Scientist: The target is an aminoglycoside phosphotransferase family protein from Streptomyces, or possibly one domain of it: MARAGQEDAAAREVRVARWLAGHGIPAVRPLPVDQPVTAGDGRPVTFWEELPEHRQGSLAAVATLVRRLHQLPMPPAELGLRPLDPFVRVEERIDAATTLPAEDRRWLQDHHATVQAAWAELPEGMPHRAIHGDAWPGNLVATARGPLVMDLERFAVGPPEWDLLSVAIRTTTTGVSTEAEYAEYVTVYGWDVREWEGYETIARARELRMLTYAAQHAARDSAWAKEAQHRVDCVRGRRGPRPWRWTGIM

The starting minibinder has 66 residues: MIIDDYEDGRRVVAIDEEAGVYLFVDDDGKLYYIRKGGISFKVKIYDDDIIFKDYEEIIKLFLRII

Modelled complex:
Amino acid sequence: MARAGQEDAAAREVRVARWLAGHGIPAVRPLPVDQPVTAGDGRPVTFWEELPEHRQGSLAAVATLVRRLHQLPMPPAELGLRPLDPFVRVEERIDAATTLPAEDRRWLQDHHATVQAAWAELPEGMPHRAIHGDAWPGNLVATARGPLVMDLERFAVGPPEWDLLSVAIRTTTTGVSTEAEYAEYVTVYGWDVREWEGYETIARARELRMLTYAAQHAARDSAWAKEAQHRVDCVRGRRGPRPWRWTGIM
Amino acid sequence: MIIDDYEDGRRVVAIDEEAGVYLFVDDDGKLYYIRKGGISFKVKIYDDDIIFKDYEEIIKLFLRII
């Protein structure tokens, strides 16, 4: 009955926002009160300053923010950040994806196991640190008052390469960013994650997350059902080499 | 009290007239906002797809913490 996992997540999100503010990172701002609070049905509730009107950040602006985040000191233990889990809910979402053919679901579970094994053998990269966990232009946005970091719920301790992937994958998998735009990101951040020996593995992990997101919504939305099947076909090699064209992203 | 009224493209779903607090939801029914004294606040409800239906409680929780 208790929603302990949700209460912890709500409290952690508030702590992360306050930690970012304390380090001069422009981010969504919780009210300066004791929160979360608990509704009568056990659900946590938090209160935040309303977001200003905003649009997706340019890749240069996103790179600037991501570099600043990766330069922050190791977060204190009381922040409660967890190690990155790139496969959270992937198995569950594949099992529940009944709009996909059963043979595709079986293949995806085998593929998931293969990618997990490859992840465990990732080559050495940058030292692990606080990462946003979903650092793309829809979460690192532009406002009239400057850049803003939003959607703090995926903050974790993990490889900075996971955040760099959030932009690189838009060129290498989904086809939504041009090489010229990506070159600007690389120039500002200072390194091209696509050159890392581990890139293919982390890209496959993110492709699974994006695929299972589409499949999660497929039963209620025929557009997502079509997109989920398309992403399966891409990952299985039925649509030629990367990049492909993925819509609705997430 | 729940009022089916609109303000700035948002539907008013509850009011506490004595406190001057309004609760709004967007057209998609997914984003909640509270307005008090001309200032708006975003409300986040941590949920796994269960629709929250007691709008007056949200106002009471807000008033308790401010």
């Amino acid at each position: 009955m208790a929603r302990a996992g949700q209460e912890d997540a709500a409290a952690r999100e508030v702590r992360v926002a306050r930690w970012l503010a304390g380090h001069g990172i422009p981010a969504v701002r919780p009210l300066p009160v004791d929160q979360p609070v608990t509704a009568g049905d056990g659900r946590p509730v938090t209160f935040w300053e309303e977001l200003p009107e905003h649009r997706q950040g340019s890749l240069a602006a996103v790179a600037t923010l991501v570099r600043r985040l990766h330069q922050l000191p190791m977060p204190p233990a009381e922040l409660g950040l967890r190690p990155l889990d790139p496969f959270v809910r992937v198995e569950e979402r594949i099992d529940a994806a009944t709009t996909l053919p059963a043979e595709d679901r079986r293949w995806l579970q085998d593929h998931h196991a293969t990618v997990q094994a490859a992840w465990a053998e990732l080559p050495e990269g940058m030292p692990h640190r606080a990462i946003h966990g979903d650092a793309w232009p829809g979460n690192l946005v532009a406002t009239a008052r400057g850049p803003l970091v939003m959607d703090l719920e995926r903050f974790a301790v993990g490889p900075p390469e996971w955040d760099l992937l959030s932009v690189a994958i838009r060129t290498t998998t989904t086809g939504v960013s041009t090489e010229a735009e990506y070159a600007e990101y690389v120039t500002v951040y200072g390194w091209d994650v696509r050159e890392w020996e581990g890139y293919e593995t982390i890209a496959r992990a993110r492709e699974l997350r994006m695929l299972t997101y589409a499949a999660q919504h497929a039963a209620r939305d025929s557009a997502w059902a079509k997109e989920a099947q398309h992403r399966v076909d891409c990952v299985r090699g039925r649509r030629g080499p990367r990049p492909w064209r993925w819509t609705g992203i997430m | 009290m729940i009022i089916d009224d609109y303000e700035d493209g948002r539907r008013v779903v509850a009011i506490d007239e004595e406190a001057g607090v309004y609760l709004f939801v967007d057209d998609d029914g997914k984003l909640y906002y509270i307005r008090k004294g001309g200032i708006s606040f975003k409300v986040k409800i941590y949920d796994d797809d269960i629709i929250f239906k007691d709008y007056e409680e949200i106002i009471k929780l807000f008033l308790r913490i401010i």

Where do they meet?

Colleague: The binder's fifth strand pairs with the target strand carrying Thr46 and Trp48, and the loop that follows reaches target Arg3, Glu13 and Arg43. The binder's helix covers target Val33, Val37, Ala39 and Phe47. These structures, and all effects on binding, are model predictions, untested by any assay.

Scientist: Take the starting binder as the incumbent. Is its Ser40Lys variant predicted to retain less affinity?

Colleague: No, about the same. Binder Ser40, on the pairing strand, hydrogen-bonds to target Glu50 and rests against it. Lysine stays against that residue and bonds backbone to backbone, but forms no salt bridge despite the opposite charges.

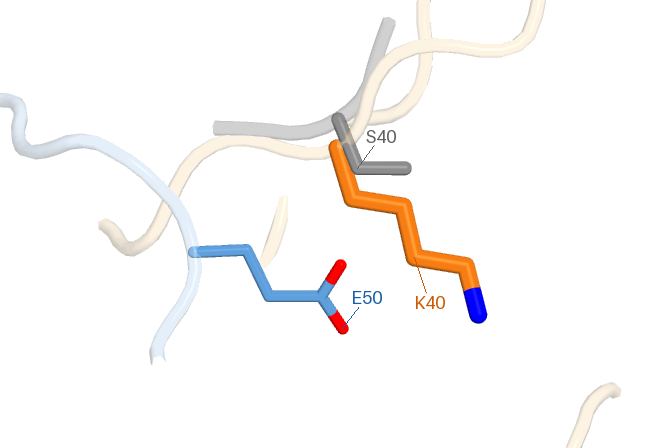
Ser40Lys beside target Glu50, with the old side chain gray, the new one orange and target residues blue. Here and below, any dashes link polar atoms that lie close in one sampled model; the description keeps to bonds found in a majority of the models.

Scientist: Will Lys42Thr, further along that strand, strengthen modelled binding?

Colleague: No, it is about as strong. Both residues pair with target Trp48 through the backbone. Threonine adds a hydrogen bond to the backbone of target Leu51, while some binder contacts with target Glu50 drop away, so the changes may cancel.

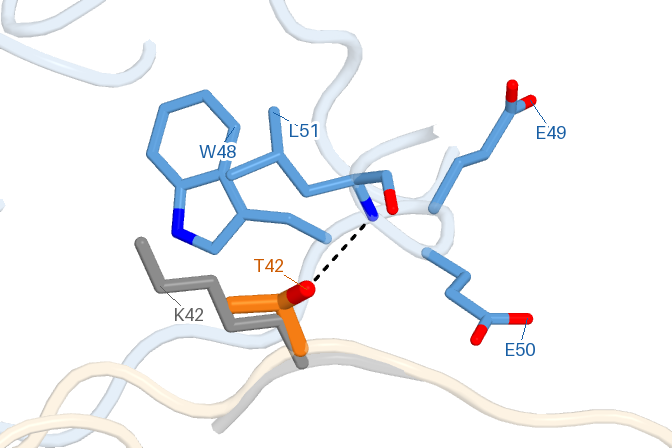
Lys42Thr with target Trp48, Glu49, Glu50 and Leu51.

Scientist: Would Phe62Trp make predicted binding worse or better?

Colleague: Worse. Both rings reach from the binder's helix to target Phe47, though the variant loses the hydrogen bond from binder Ser40 to target Glu50. The larger indole may fit less comfortably and shift the binder.

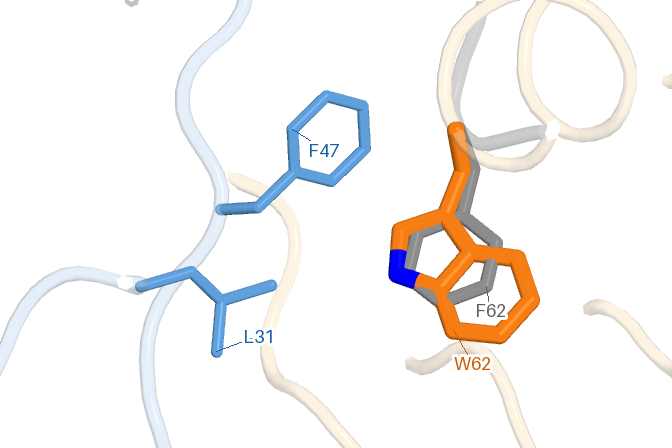
Phe62Trp with target Leu31 and Phe47.

Scientist: Does Tyr46Arg lower the expected affinity?

Colleague: No, it stays about level. In the loop after the pairing strand, binder Tyr46 lies against target Ala10, Pro44, Val45 and Thr46, and hydrogen-bonds to target Glu13, Thr46 and the Pro44 backbone. Arginine gives all that up and leans on target Gln6. New contacts along the binder's strand may compensate, including a backbone bond from Ser40 to target Glu50.

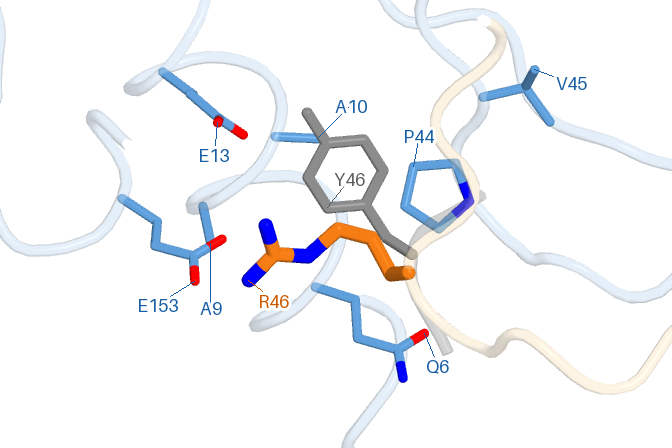
Tyr46Arg with target residues including Gln6, Ala10, Glu13 and Pro44.

Scientist: Will Ser40Asn let the binder engage more strongly in the model?

Colleague: No, about as strongly. Asparagine is another small polar residue, and it reproduces serine's hydrogen bond and packing with target Glu50.

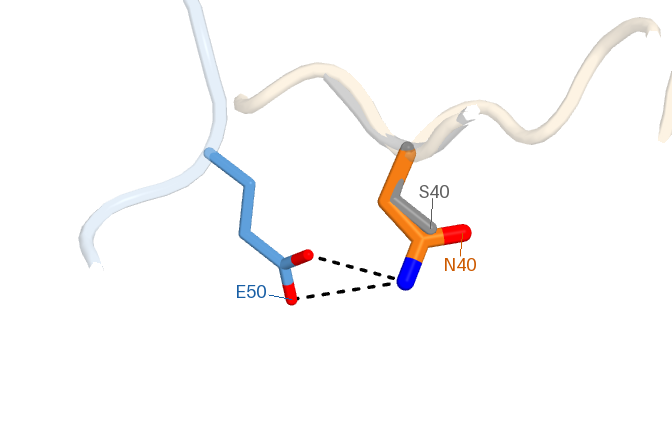
Ser40Asn beside target Glu50.

Scientist: And would Lys42Ala be worse or better for computed binding?

Colleague: Neither. Alanine keeps the backbone bond to target Trp48, which needs no long side chain. Binder Ile45 loses touch with target Arg43, at no evident cost.

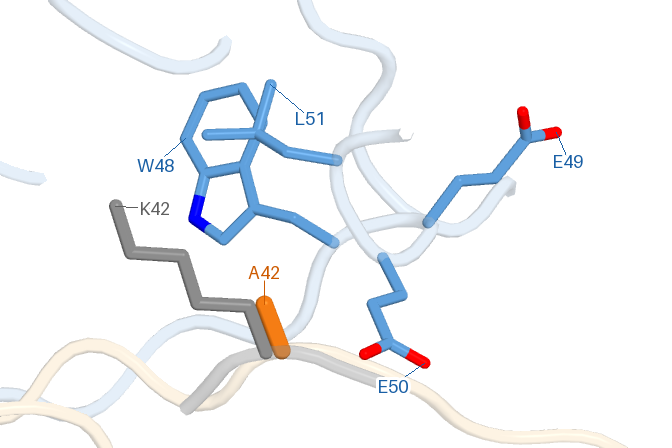
Lys42Ala with target Trp48, Glu49, Glu50 and Leu51.

Scientist: Is the Lys42Arg variant expected to hold less affinity than the incumbent?

Colleague: No, much the same. Arginine preserves the charge and backbone pairing, and also lies along target Trp48 and Leu51. Binder Ser40 loses its hydrogen bond to target Glu50, perhaps offsetting the extra packing.

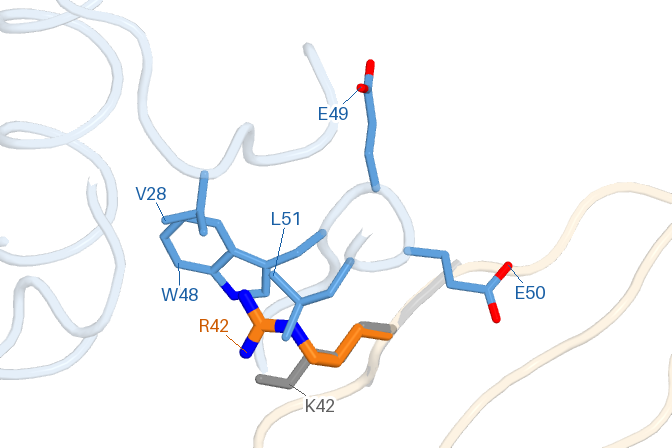
Lys42Arg with target Val28, Trp48, Glu49, Glu50 and Leu51.

Scientist: Will Phe62Ile tighten predicted binding?

Colleague: No, it weakens it greatly. Isoleucine still meets target Phe47, so a simple loss of contact isn't the explanation. I infer that a smaller, branched side chain fills this space poorly compared with a flat ring. Beta-branching is also less favorable in a helix.

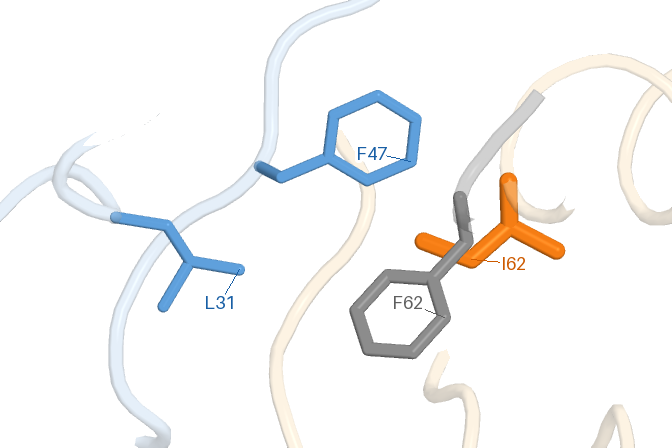
Phe62Ile with target Leu31 and Phe47.

Scientist: Would Phe62Leu improve or worsen modelled binding?

Colleague: Worsen it, though less than isoleucine does. Leucine suits a helix and also touches target Phe47, yet falls short. Since tryptophan does too, this position seems to need phenylalanine's particular size and shape.

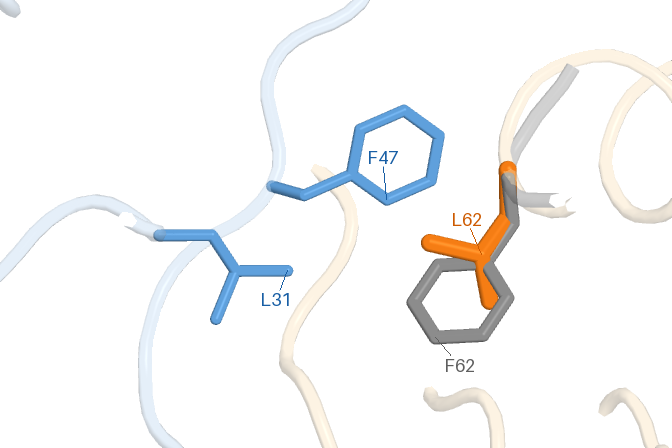
Phe62Leu with target Leu31 and Phe47.

Scientist: Does Lys42Leu give up any predicted affinity?

Colleague: No, it retains about the same. Leucine keeps the backbone bond and adds nonpolar contact with target Trp48 and Leu51. Against that, binder Lys44 loses its salt bridge to target Glu153, and binder Ser40 its hydrogen bond to target Glu50.

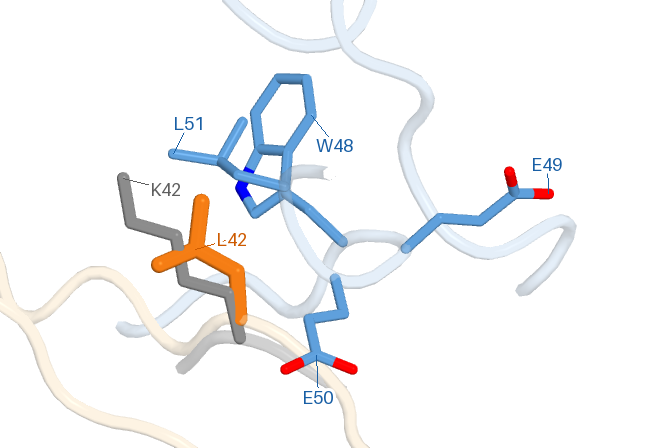
Lys42Leu with target Trp48, Glu49, Glu50 and Leu51.

Scientist: Will reversing the charge with Lys42Glu strengthen computed binding?

Colleague: No, it stays about as strong. Glutamate pairs with target Trp48 as lysine does and settles against target Glu50, which again loses its hydrogen bond from binder Ser40. With such varied side chains tolerated, the backbone probably does the work at binder position 42.

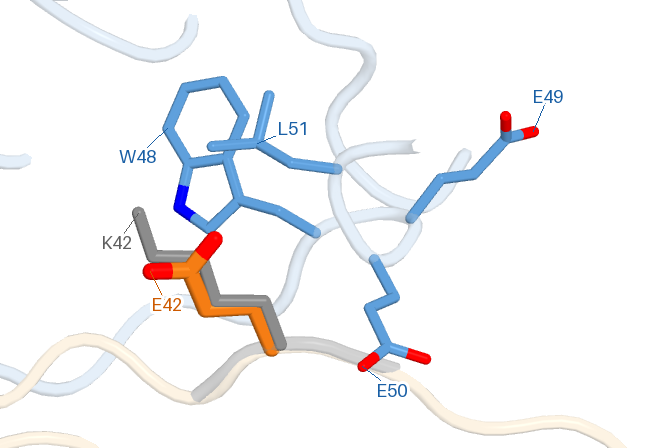
Lys42Glu with target Trp48, Glu49, Glu50 and Leu51.

Scientist: Is Leu61Ile predicted to be worse or better?

Colleague: Neither. From the binder's helix, leucine covers target Val37 and Ala39. Isoleucine covers both and reaches target Phe47 too. This nonpolar patch apparently accepts either shape.

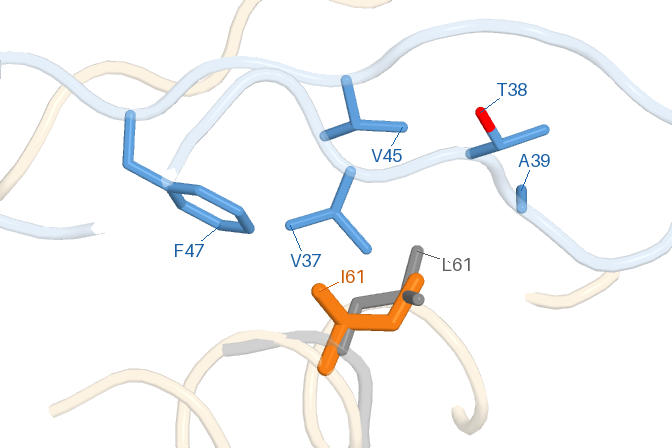
Leu61Ile with target residues including Val37, Ala39 and Phe47.

Scientist: Does the Lys44Ser variant retain less affinity in the model?

Colleague: No, about the same. Binder Lys44, on the pairing strand, forms salt bridges with target Glu13 and Glu153. Serine loses these but keeps the backbone bond to target Thr46, and neighboring binder Tyr46 sheds its side-chain hydrogen bonds. Salt bridges often yield little net energy because charges must shed water, which may apply here.

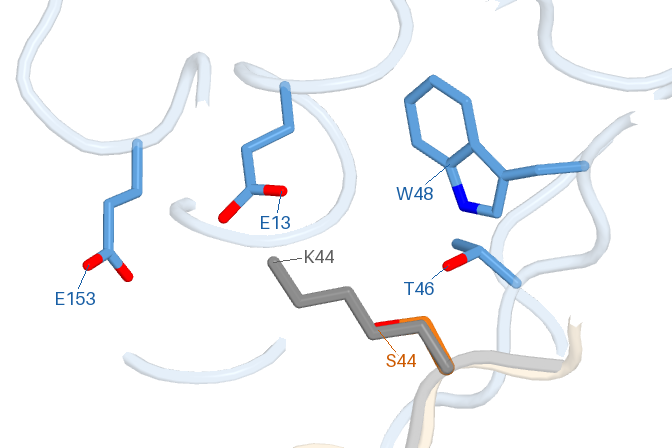
Lys44Ser with target Glu13, Thr46, Trp48 and Glu153.

Scientist: Will Ile45Val make the predicted grip stronger?

Colleague: Yes, stronger, and this variant becomes the incumbent. At the end of the binder's pairing strand, isoleucine rests on target Arg43. Valine touches both that residue and target Val45, while binder Asp47 trades packing against target Arg43 for a backbone hydrogen bond. The shorter side chain, still well suited to a strand, may let the chains sit more snugly.

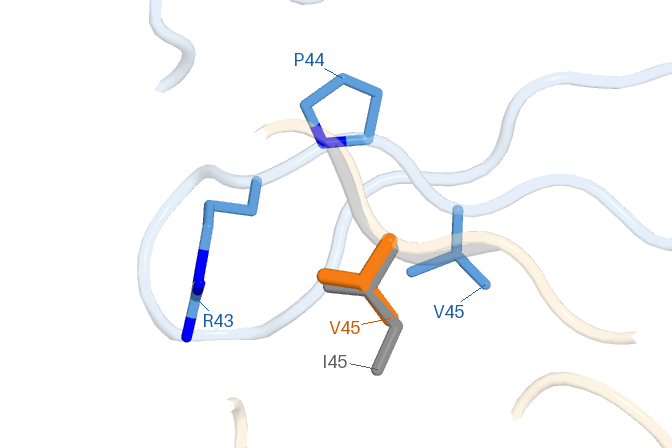
Ile45Val with target Arg43, Pro44 and Val45.

Scientist: With that replacement kept, would Glu57Leu help or hurt expected binding?

Colleague: Hurt it. Glu57, in the binder's helix, touches target Ala39 and hydrogen-bonds to the backbone of target Gly40. Leucine keeps the packing but cannot make the bond, and binder Val45 and Asp47 lose, respectively, their packing and backbone bond with target Arg43. The glutamate probably helps anchor this edge of the interface.

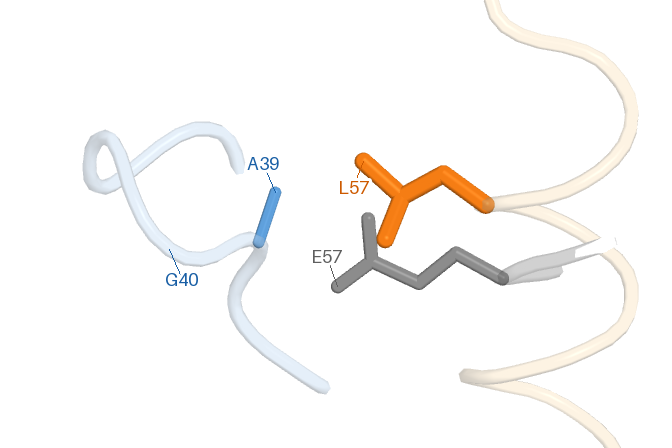
Glu57Leu with target Ala39 and Gly40.

Scientist: Does Tyr55Pro leave less predicted affinity than the incumbent has?

Colleague: No, more, so it joins Ile45Val in a new incumbent. Neither tyrosine nor proline makes lasting contact with the target, so the effect is presumably indirect. The position lies at the start of the binder's helix, where proline often fits well and restricts the backbone. Elsewhere, binder Phe41 gains contact with target Trp48 and binder Tyr46 a backbone bond to target Gln6, while binder Asp47 and Ile50 lose backbone bonds to target Arg43.

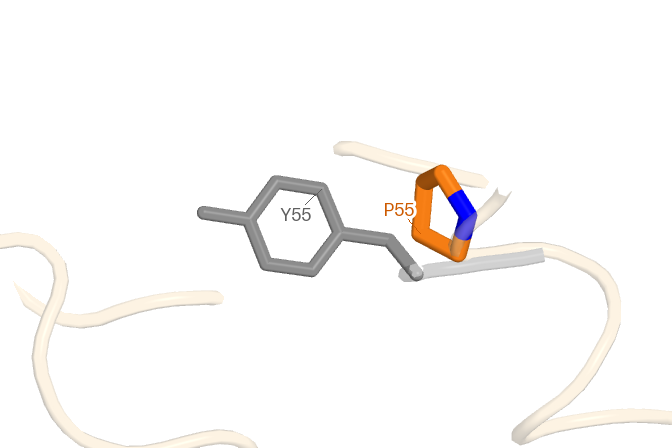
Tyr55Pro, with no target residue near enough to be drawn.

Scientist: Will adding Lys53Ile strengthen modelled binding?

Colleague: No, it weakens it. This lysine, in the loop before the binder's helix, has no stable target contact, and isoleucine only grazes target Ala39 and Arg43. Meanwhile binder Asp47 and Asp49 lose hydrogen bonds to target Gln6 and Arg43, respectively, and binder Ile34 leaves target Phe47. The nonpolar replacement may unsettle the loop while burying little surface.

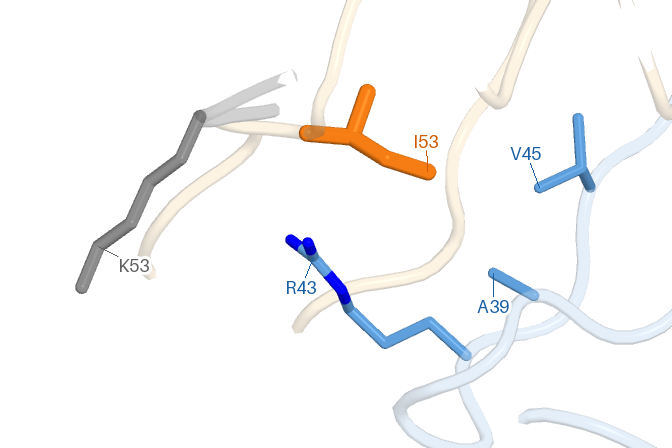
Lys53Ile with target Ala39, Arg43 and Val45, the old binder overlaid on the new pose.

Scientist: Would Ile50Arg be worse or better for computed binding?

Colleague: Worse. Ile50, in the same binder loop, just brushes target Arg43. Arginine gains packing and a backbone bond there, but brings positive charge close to target Arg3 and Arg43. Repulsion is a likely cause, and binder Asp47 and Asp49 again lose their hydrogen bonds.

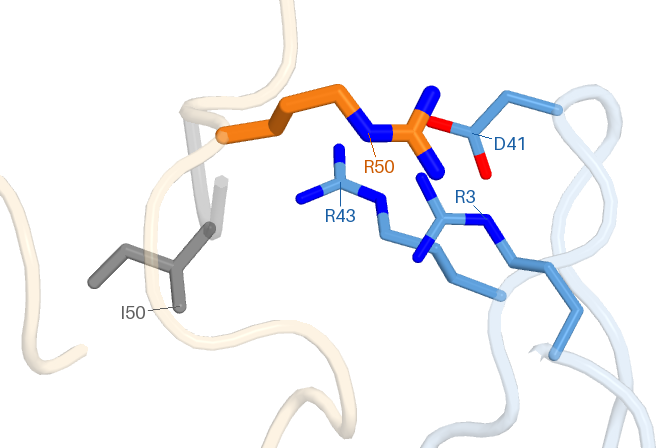
Ile50Arg with target Arg3, Asp41 and Arg43.

Scientist: Which design comes out best overall?

Colleague: The one carrying Ile45Val and Tyr55Pro. It is predicted to bind better than the starting design, with a confidently modelled interface. Its sequence is: MIIDDYEDGRRVVAIDEEAGVYLFVDDDGKLYYIRKGGISFKVKVYDDDIIFKDPEEIIKLFLRII

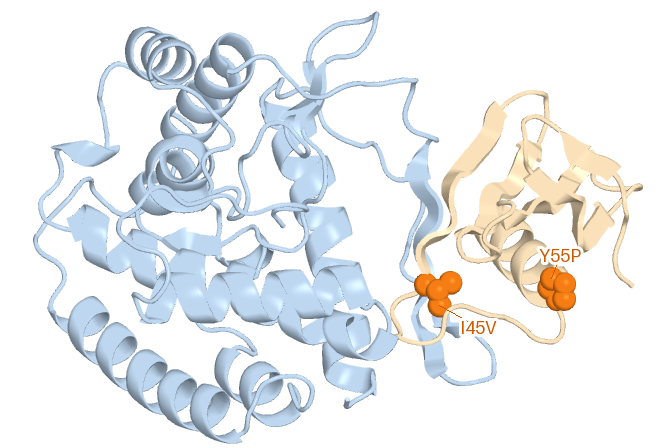
The whole final complex, with the target pale blue, the binder pale orange and the side chains that differ from the start as orange spheres.

Scientist: What does this target want from a binder?

Colleague: The predictions favor a strand that pairs with target Thr46, Trp48 and Glu50 through the backbone at binder positions 44, 42 and 40. The side chains tried there, and arginine at 46, make little difference individually. Valine is preferred to isoleucine at binder position 45.

They also favor nonpolar cover for target Phe47, Val37 and Ala39, which binder Ile34, Val43, Leu61, Phe62 and Ile65 supply between them. Position 61 accepts leucine or isoleucine, but 62 does best with phenylalanine, and tryptophan, leucine and especially isoleucine are best avoided there.

Around that core, the predictions favor proline at binder position 55 and a hydrogen-bonding side chain such as glutamate at 57, facing target Gly40. They argue against a greasy residue like isoleucine at 53, and against positive charge at 50, where the binder's acidic loop approaches target Arg3 and Arg43.